Biochemist: Which surface of the target, a CopC domain-containing protein from an Actinomycetes bacterium, does this 86-residue minibinder cover?

Target: MKKVTCAVIAITLILVGIQNANAHAQLTSSVPRKNQTIKVLPGLVWLEFDGNLLSFGDKQINRLTVTNAKKVRVDVGGSIVGGARISTKLKTGLPHGKYLVSYRIVSEDGHPVAGSYSFTYKPK

Starting binder: MSKKEKVLERAKELVKEAKEQGLKAERFEFEVDGREIHLVRYKVNGNKLIFLEDKDEGKFFLYLKEKGAKKSSVIEITEEEYNELV

Folding the sequences together gives this model.
């Protein structure tokens, strides 16, 4: 299928060009996952990016927060950055419900990246 | 020479090299907890050099990751040192 092969090559060249213009860290995985329903609340919320995060020692420039449906923070504050990962501890005894994970990280290339997603904690 | 002085001297060399090669710094601005943060990044010969200005606290920092190094170096610098290099 000659026409399909040519289209694939053209798409590949465009994607390579776009990626070379900006090397941003993109969210690749998390625990809990985006839109996951969980029966057991983890002690930590973890996010992993496709590139390392920038750290300035004790100067906090990366942010990870977890809020409940009433927009009240349920993480214990602060976050731990290691390589391409950021995590925060959740408070104990959280009720069942929907939780919003919000992040604002800075890639090692100096580019800020922000986003959010939810997970649901309930017995099923 | 102190660790701070070694890192700062290396940063001066890298900025000079970047300018000699015609390399442009990249600049980023964003907000963290209501504070305005300005980053200036140089990439030169595989080394990463990043300057941070916290505009609300009036504080300045330097990040250096040398080619092949396992660890980065981070130091606080003065406004005068920042203005000299940025």
């Amino acid at each position: 299928m000659k026409k399909v092969t040519c289209a694939v090559i053209a798409i590949t060249l465009i994607l390579v060009g776009i990626q070379n213009a900006n090397a941003h860290a993109q969210l690749t995985s998390s625990v809990p996952r985006k839109n996951q329903t969980i029966k057991v609340l983890p002690g930590l919320v973890w996010l992993e990016f496709d590139g390392n995060l920038l750290s300035f020692g004790d100067k906090q420039i990366n942010r990870l927060t977890v809020t409940n449906a009433k927009k009240v923070r349920v993480d214990v504050g602060g976050s731990i950055v290691g390589g391409a990962r950021i995590s925060t501890k959740l408070k104990t005894g959280l009720p069942h419900g929907k939780y919003l994970v919000s992040y604002r990280i800075v890639s090692e290339d100096g580019h800020p990246v922000a986003g959010s997603y939810s997970f649901t904690y309930k017995p099923k | 020479m102190s660790k701070k002085e070694k890192v700062l001297e290396r940063a001066k060399e890298l900025v000079k090299e970047a300018k000699e090669q015609g390399l442009k710094a990249e600049r980023f601005e964003f907000e963290v907890d209501g504070r305005e943060i300005h980053l200036v990044r140089y990439k030169v010969n595989g080394n990463k050099l990043i300057f941070l200005e916290d505009k609300d606290e009036g504080k300045f920092f330097l990040y250096l990751k040398e080619k092949g190094a396992k660890k980065s170096s981070v130091i606080e610098i003065t406004e005068e040192e920042y203005n000299e290099l940025v």

Structural biologist: Its β-sheet covers the target's loop from Leu54 to Ile61, the stretch from Arg104 to Pro112, and nearby Arg63. The structures and outcomes here are all computed, not measured.

Biochemist: In the first round, is binding better or worse with glutamine in place of the binder's Arg41 and aspartate in place of Glu57?

Structural biologist: Most likely neither, so the start remains the running best. Gln41 keeps arginine's hydrogen bond to the backbone of target Asp109 but loses the salt bridge, as does binder Lys48. Asp57 still pairs with target Lys59.

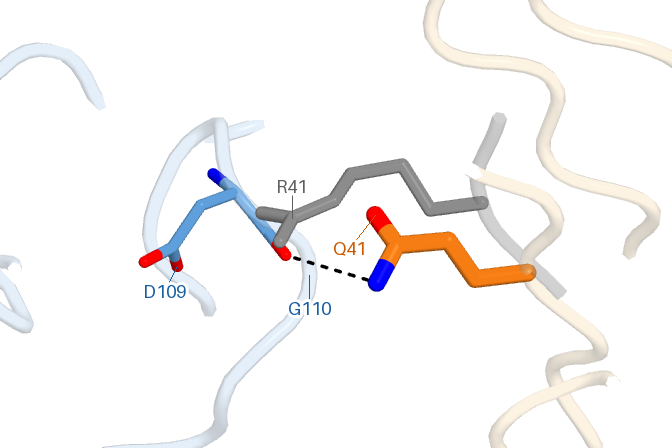
Glutamine in place of Arg41 near target Asp109 and Gly110, with the old side chain gray, the new orange and target residues blue. Each close-up shows one of several predicted models, with close polar atoms joined by dashes; the description keeps to bonds found in a majority of the models.

Biochemist: What happens with proline in place of Leu39?

Structural biologist: Predicted binding falls sharply. Leucine rests against target Phe56 and Gly110, whereas the variant has no reliable placement. Proline lacks a backbone NH and probably disrupts the binder's second strand.

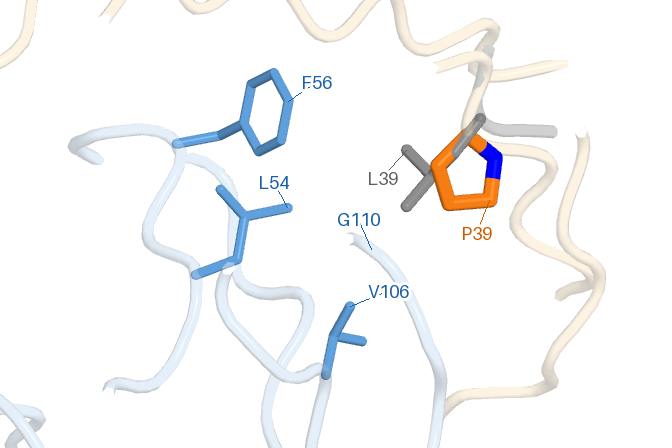
Proline in place of Leu39, overlaid on the earlier pose, with target Leu54, Phe56, Val106 and Gly110.

Biochemist: Would you keep or drop tyrosine in place of Phe28?

Structural biologist: Either way, modelled binding hardly shifts, and phenylalanine stays. Both rings lie against target Gly110, His111 and Pro112. The hydrogen bond tyrosine adds to His111 brings no evident benefit.

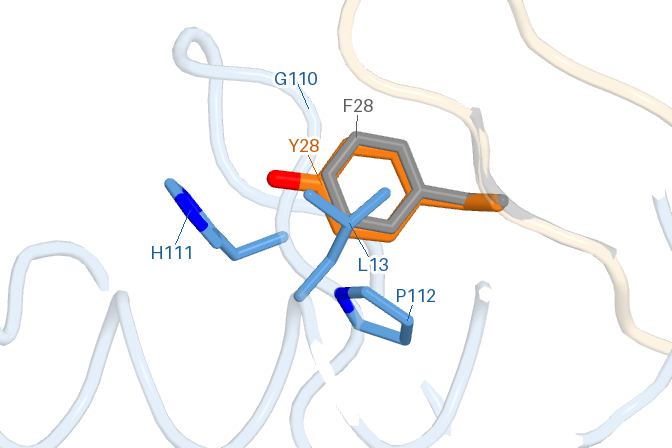
Tyrosine in place of Phe28, old binder overlaid on the new pose, with target Gly110, His111 and Pro112.

Biochemist: Is tyrosine in place of Arg41 better or worse?

Structural biologist: Most likely neither, so it isn't adopted. The ring contacts target Asp109 and Gly110, giving up arginine's salt bridge and hydrogen bond. That charge pair appears dispensable.

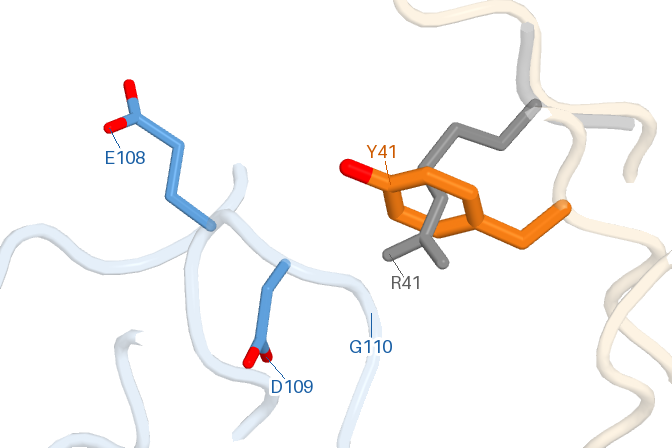
Tyrosine in place of Arg41, with target Glu108, Asp109 and Gly110.

Biochemist: Suppose we introduce threonine in place of Phe61.

Structural biologist: Binding is predicted to decrease. On the fourth strand, phenylalanine spans target Phe56 and Lys59, while threonine reaches only Phe56. The larger nonpolar surface probably matters.

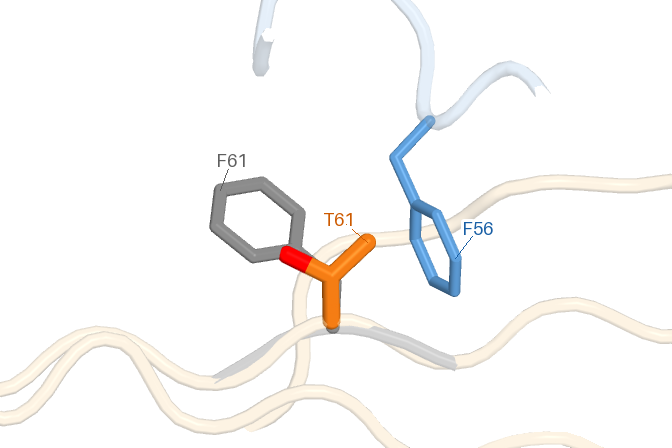
Threonine in place of Phe61, old binder overlaid on the new pose, with target Phe56.

Biochemist: Keep or drop arginine in place of Phe30 with histidine in place of Arg41?

Structural biologist: Drop them; predicted binding suffers. Phe30 sits on target Val106 and Pro112, but the variant's position is uncertain. Arginine might be repelled by target Arg104, though neither substitution is isolated.

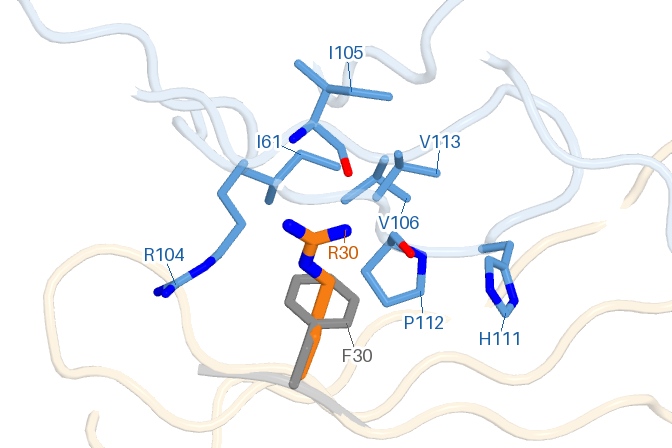
Arginine in place of Phe30, overlaid on the earlier pose, with target Arg104, Val106 and Pro112.

Biochemist: Better or worse with tyrosine in place of Lys48 and tryptophan in place of Tyr63?

Structural biologist: Better, most likely, and this becomes the running best. Position 48 loses salt bridges to target Glu108 and Asp109, now just grazing Glu108. Trp63 retains contact with target Leu54 and Phe56 and leans on Glu108 instead of hydrogen bonding to it. Broader packing may help, but the credit belongs to the pair.

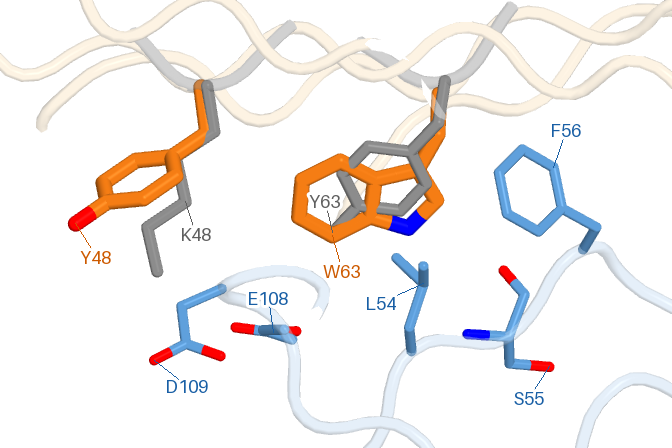
Tryptophan in place of Tyr63 and tyrosine in place of Lys48, with target Leu54, Phe56, Glu108 and Asp109.

Biochemist: What does threonine in place of Arg41 do?

Structural biologist: Predicted binding increases greatly, giving a new running best. Arginine by now offers only a hydrogen bond to the backbone of target Asp109. Threonine merely brushes Asp109 and Gly110, but binder Leu39 gains contact with target Val106. Perhaps a short, strand-favoring residue lets the sheet settle closer.

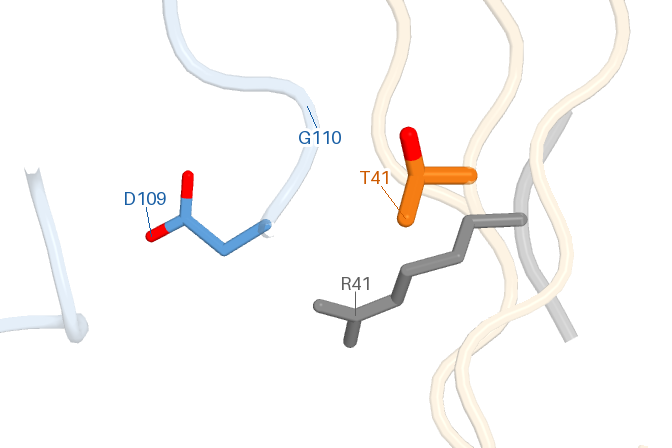
Threonine in place of Arg41, with target Asp109 and Gly110.

Biochemist: Would you keep phenylalanine in place of Asp54 with arginine in place of Glu57?

Structural biologist: Drop them; modelled binding suffers badly. Both acids form salt bridges with target Lys59. Phe54 only lies against it, and Arg57 finds no lasting partner. Removing both negative charges beside that lysine is a plausible cause.

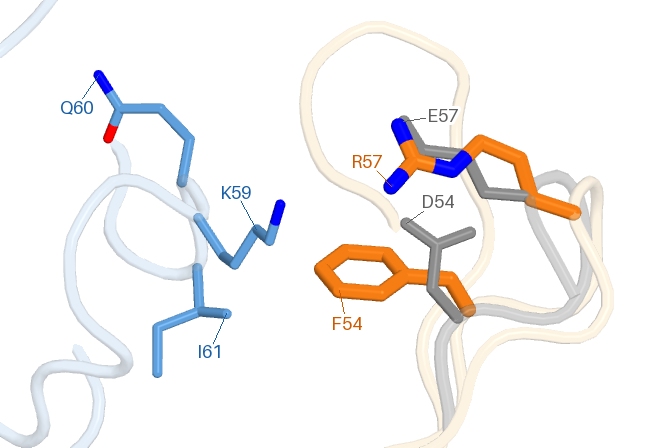
Phenylalanine in place of Asp54 and arginine in place of Glu57, with target Lys59, Gln60 and Ile61.

Biochemist: Is arginine in place of Glu26 better or worse?

Structural biologist: Much worse, most likely. On the first strand, glutamate touches and hydrogen bonds to target His111, which arginine scarcely reaches. Binder Leu39 also loses target Val106.

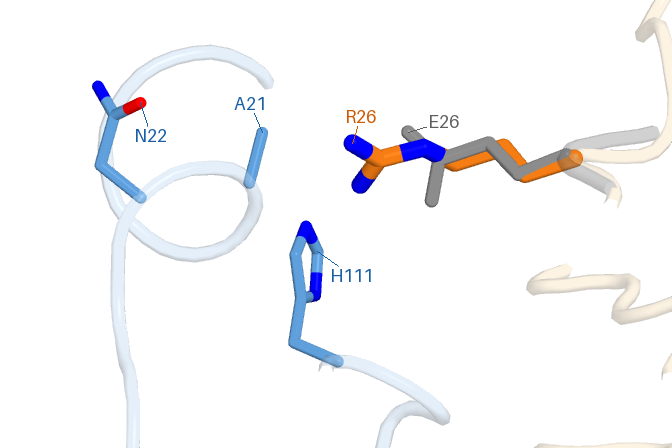
Arginine in place of Glu26, with target Asn22 and His111.

Biochemist: And if we introduce asparagine in place of Glu26?

Structural biologist: Predicted binding decreases, though less steeply. The same His111 hydrogen bond and Val106 contact on the target disappear. Glutamate's reach and negative charge together seem to suit this histidine.

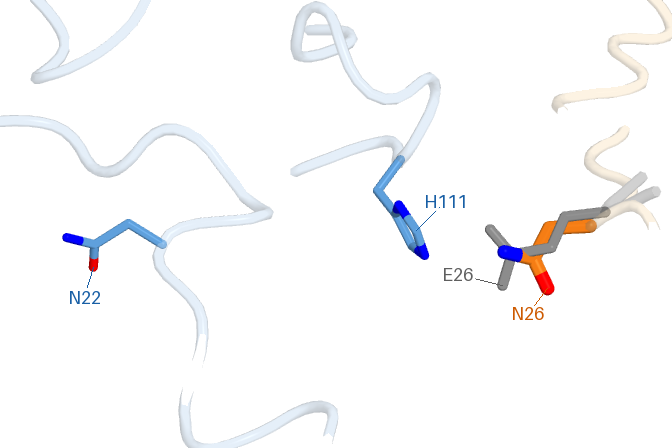
Asparagine in place of Glu26, with target Asn22 and His111.

Biochemist: Keep or drop aspartate in place of Phe30?

Structural biologist: Keep it; predicted binding improves, making this the running best. Phenylalanine at this stage contacts target Ile61, Arg104 and Val106. Aspartate forms salt bridges with target Arg63 and Arg104, and the backbone hydrogen bond from binder Glu31 moves from Arg104 to Arg63. Matching those two positive charges apparently outweighs the lost packing.

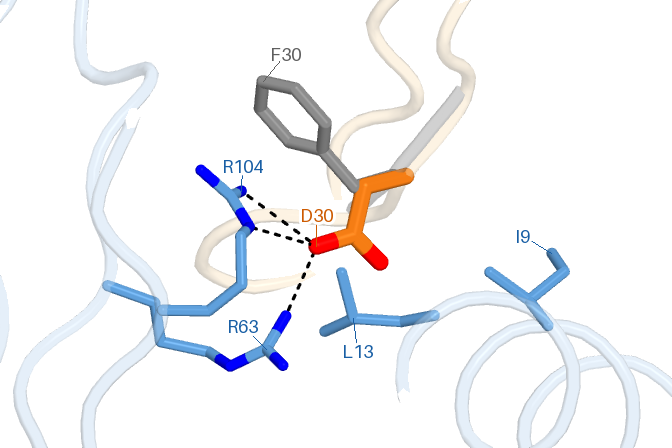
Aspartate in place of Phe30, old binder overlaid on the new pose, with target Arg63 and Arg104.

Biochemist: Better or worse with glutamine in place of Leu39 and methionine in place of Leu62?

Structural biologist: Far worse, most likely. Gln39 trades packing against target Leu54, Phe56 and Val106 for a hydrogen bond to the backbone of Gly110. Either residue at 62 only skims Phe56. I suspect the polar group in that greasy patch, but the substitutions come together.

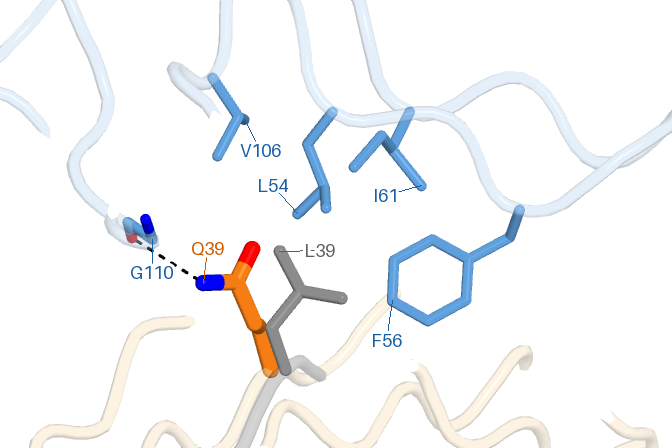
Glutamine in place of Leu39, with target Leu54, Phe56, Val106 and Gly110.

Biochemist: What happens with tyrosine in place of both Glu26 and Ile50?

Structural biologist: Binding is expected to decrease. Tyr26 lies along target Gly110, His111 and Pro112 without the histidine hydrogen bond. Tyr50 keeps isoleucine's contacts with target Leu54 and Phe56 and bonds to the backbone of Glu108, but binder Trp63 loses Glu108. Either ring could be responsible.

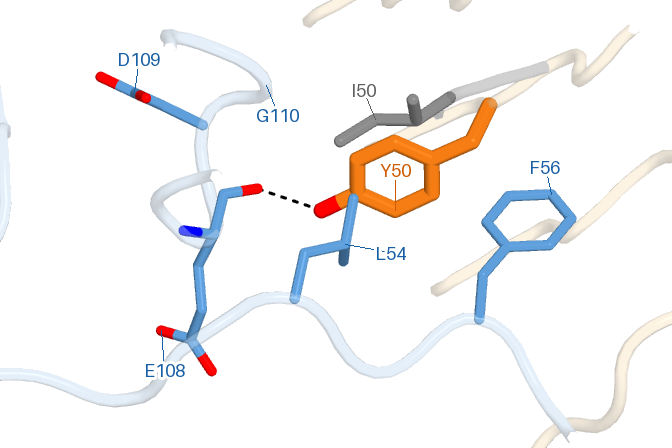
Tyrosine in place of Ile50, with target Leu54, Phe56 and Glu108.

Biochemist: Would you keep phenylalanine in place of Leu52?

Structural biologist: Either way, predicted binding is about level, so leucine stays. The ring adds target Lys59 to leucine's contacts with Phe56 and Ile61, while binder Ile50 loses Phe56. The changes may cancel.

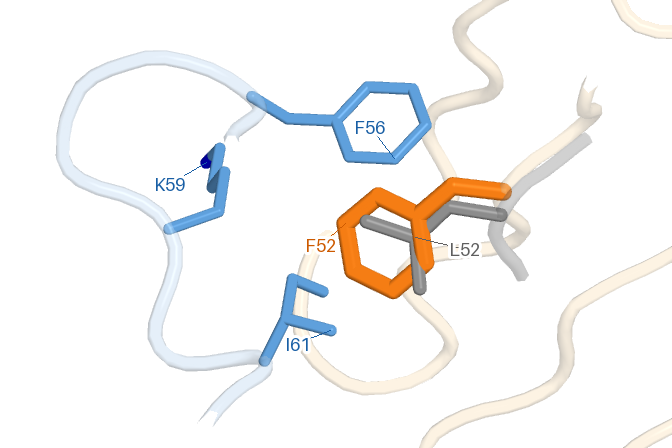
Phenylalanine in place of Leu52, with target Phe56, Lys59 and Ile61.

Biochemist: Is tryptophan in place of Asp30 better or worse?

Structural biologist: Much worse, most likely. Tryptophan touches target Arg104, Val106 and Pro112 and hydrogen bonds to the backbone of Ile61, but both salt bridges vanish. Charge seems to count for more than bulk here.

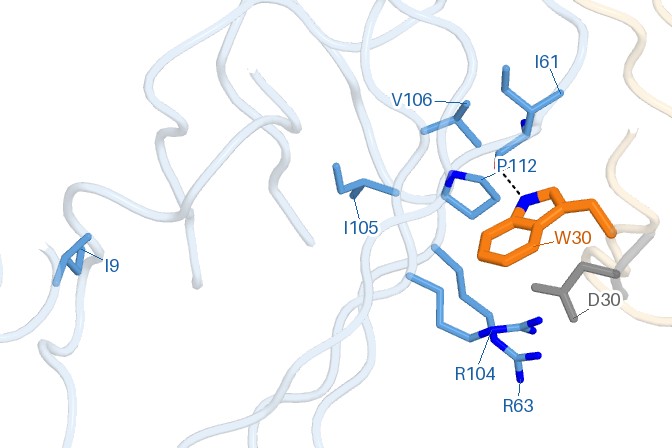
Tryptophan in place of Asp30, with target Ile61, Arg63, Arg104, Val106 and Pro112.

Biochemist: Suppose we introduce asparagine in place of Trp63.

Structural biologist: Predicted binding stays put, and so does the running best. Asparagine still contacts target Leu54 and Phe56. It loses Glu108 but gains a hydrogen bond to the backbone of target Ser55, which may compensate.

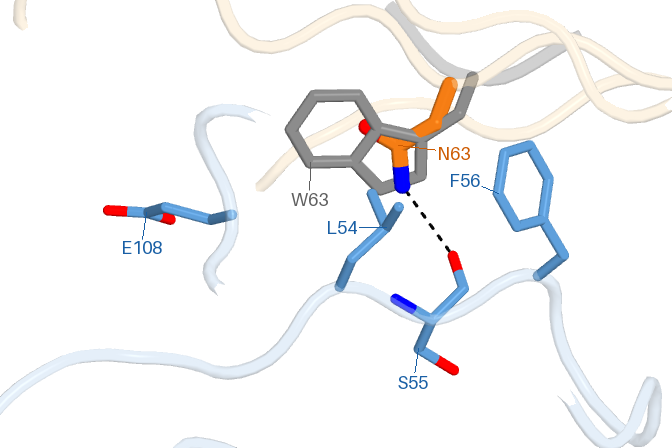
Asparagine in place of Trp63, with target Leu54, Ser55, Phe56 and Glu108.

Biochemist: Keep or drop valine in place of Trp63?

Structural biologist: Drop it; modelled binding suffers greatly. Valine also touches target Leu54 and Phe56, but loses Glu108 with no hydrogen bond in return. Binder Asp30 and Asp33 lose salt bridges to target Arg63 and Arg73, suggesting a wider shift.

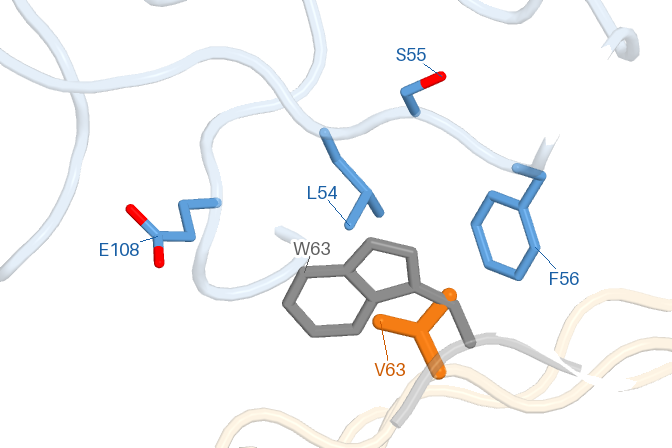
Valine in place of Trp63, with target Leu54, Ser55, Phe56 and Glu108.

Biochemist: Better or worse with aspartate in place of Leu62?

Structural biologist: Far worse, most likely. Leucine hardly meets target Phe56, so its contacts don't explain why the variant has no dependable pose. A charge here may disturb the binder's own fold.

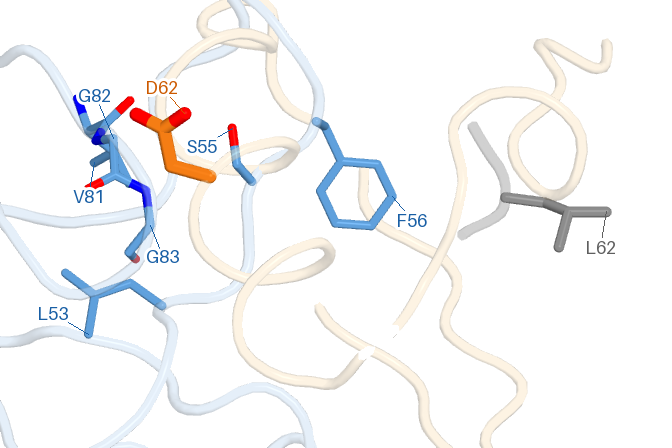
Aspartate in place of Leu62, overlaid on the earlier pose, with target Ser55 and Phe56.

Biochemist: Which design is best overall?

Structural biologist: The one carrying Asp30, Thr41, Tyr48 and Trp63. It is predicted to bind far better than the start, with a confidently modelled interface.

Final binder: MSKKEKVLERAKELVKEAKEQGLKAERFEDEVDGREIHLVTYKVNGNYLIFLEDKDEGKFFLWLKEKGAKKSSVIEITEEEYNELV

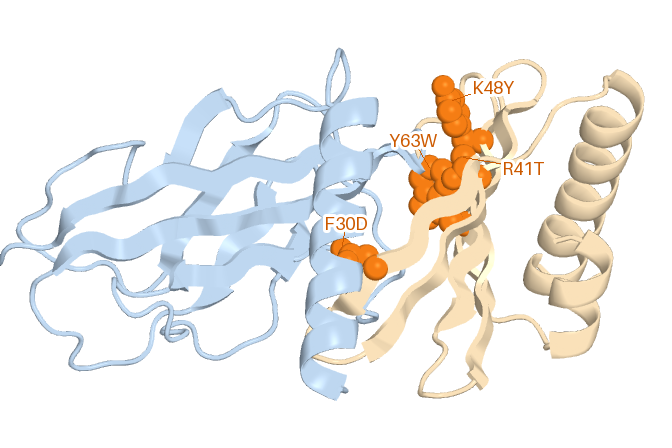
The final complex, target pale blue and binder pale orange, with side chains that differ from the start as orange spheres.

Biochemist: So what does this target want from a binder?

Structural biologist: The predictions favor a nonpolar center, with binder Leu39, Ile50, Leu52 and Phe61 around target Phe56, and Phe28 against target Val106 and Pro112. Around it they favor acids: Asp30 for target Arg63 and Arg104, Glu26 for target His111, and acidic residues at 54 and 57 near target Lys59. Salt bridges to target Asp109 look optional, and a small threonine suits position 41. Position 63 takes tryptophan, adopted alongside Tyr48, or a hydrogen-bonding asparagine.

They argue against proline and probably polar residues at 39, shrinking Phe61, bulk at 30, valine at 63, aspartate at 62, and replacing those acids with neutral or positive side chains.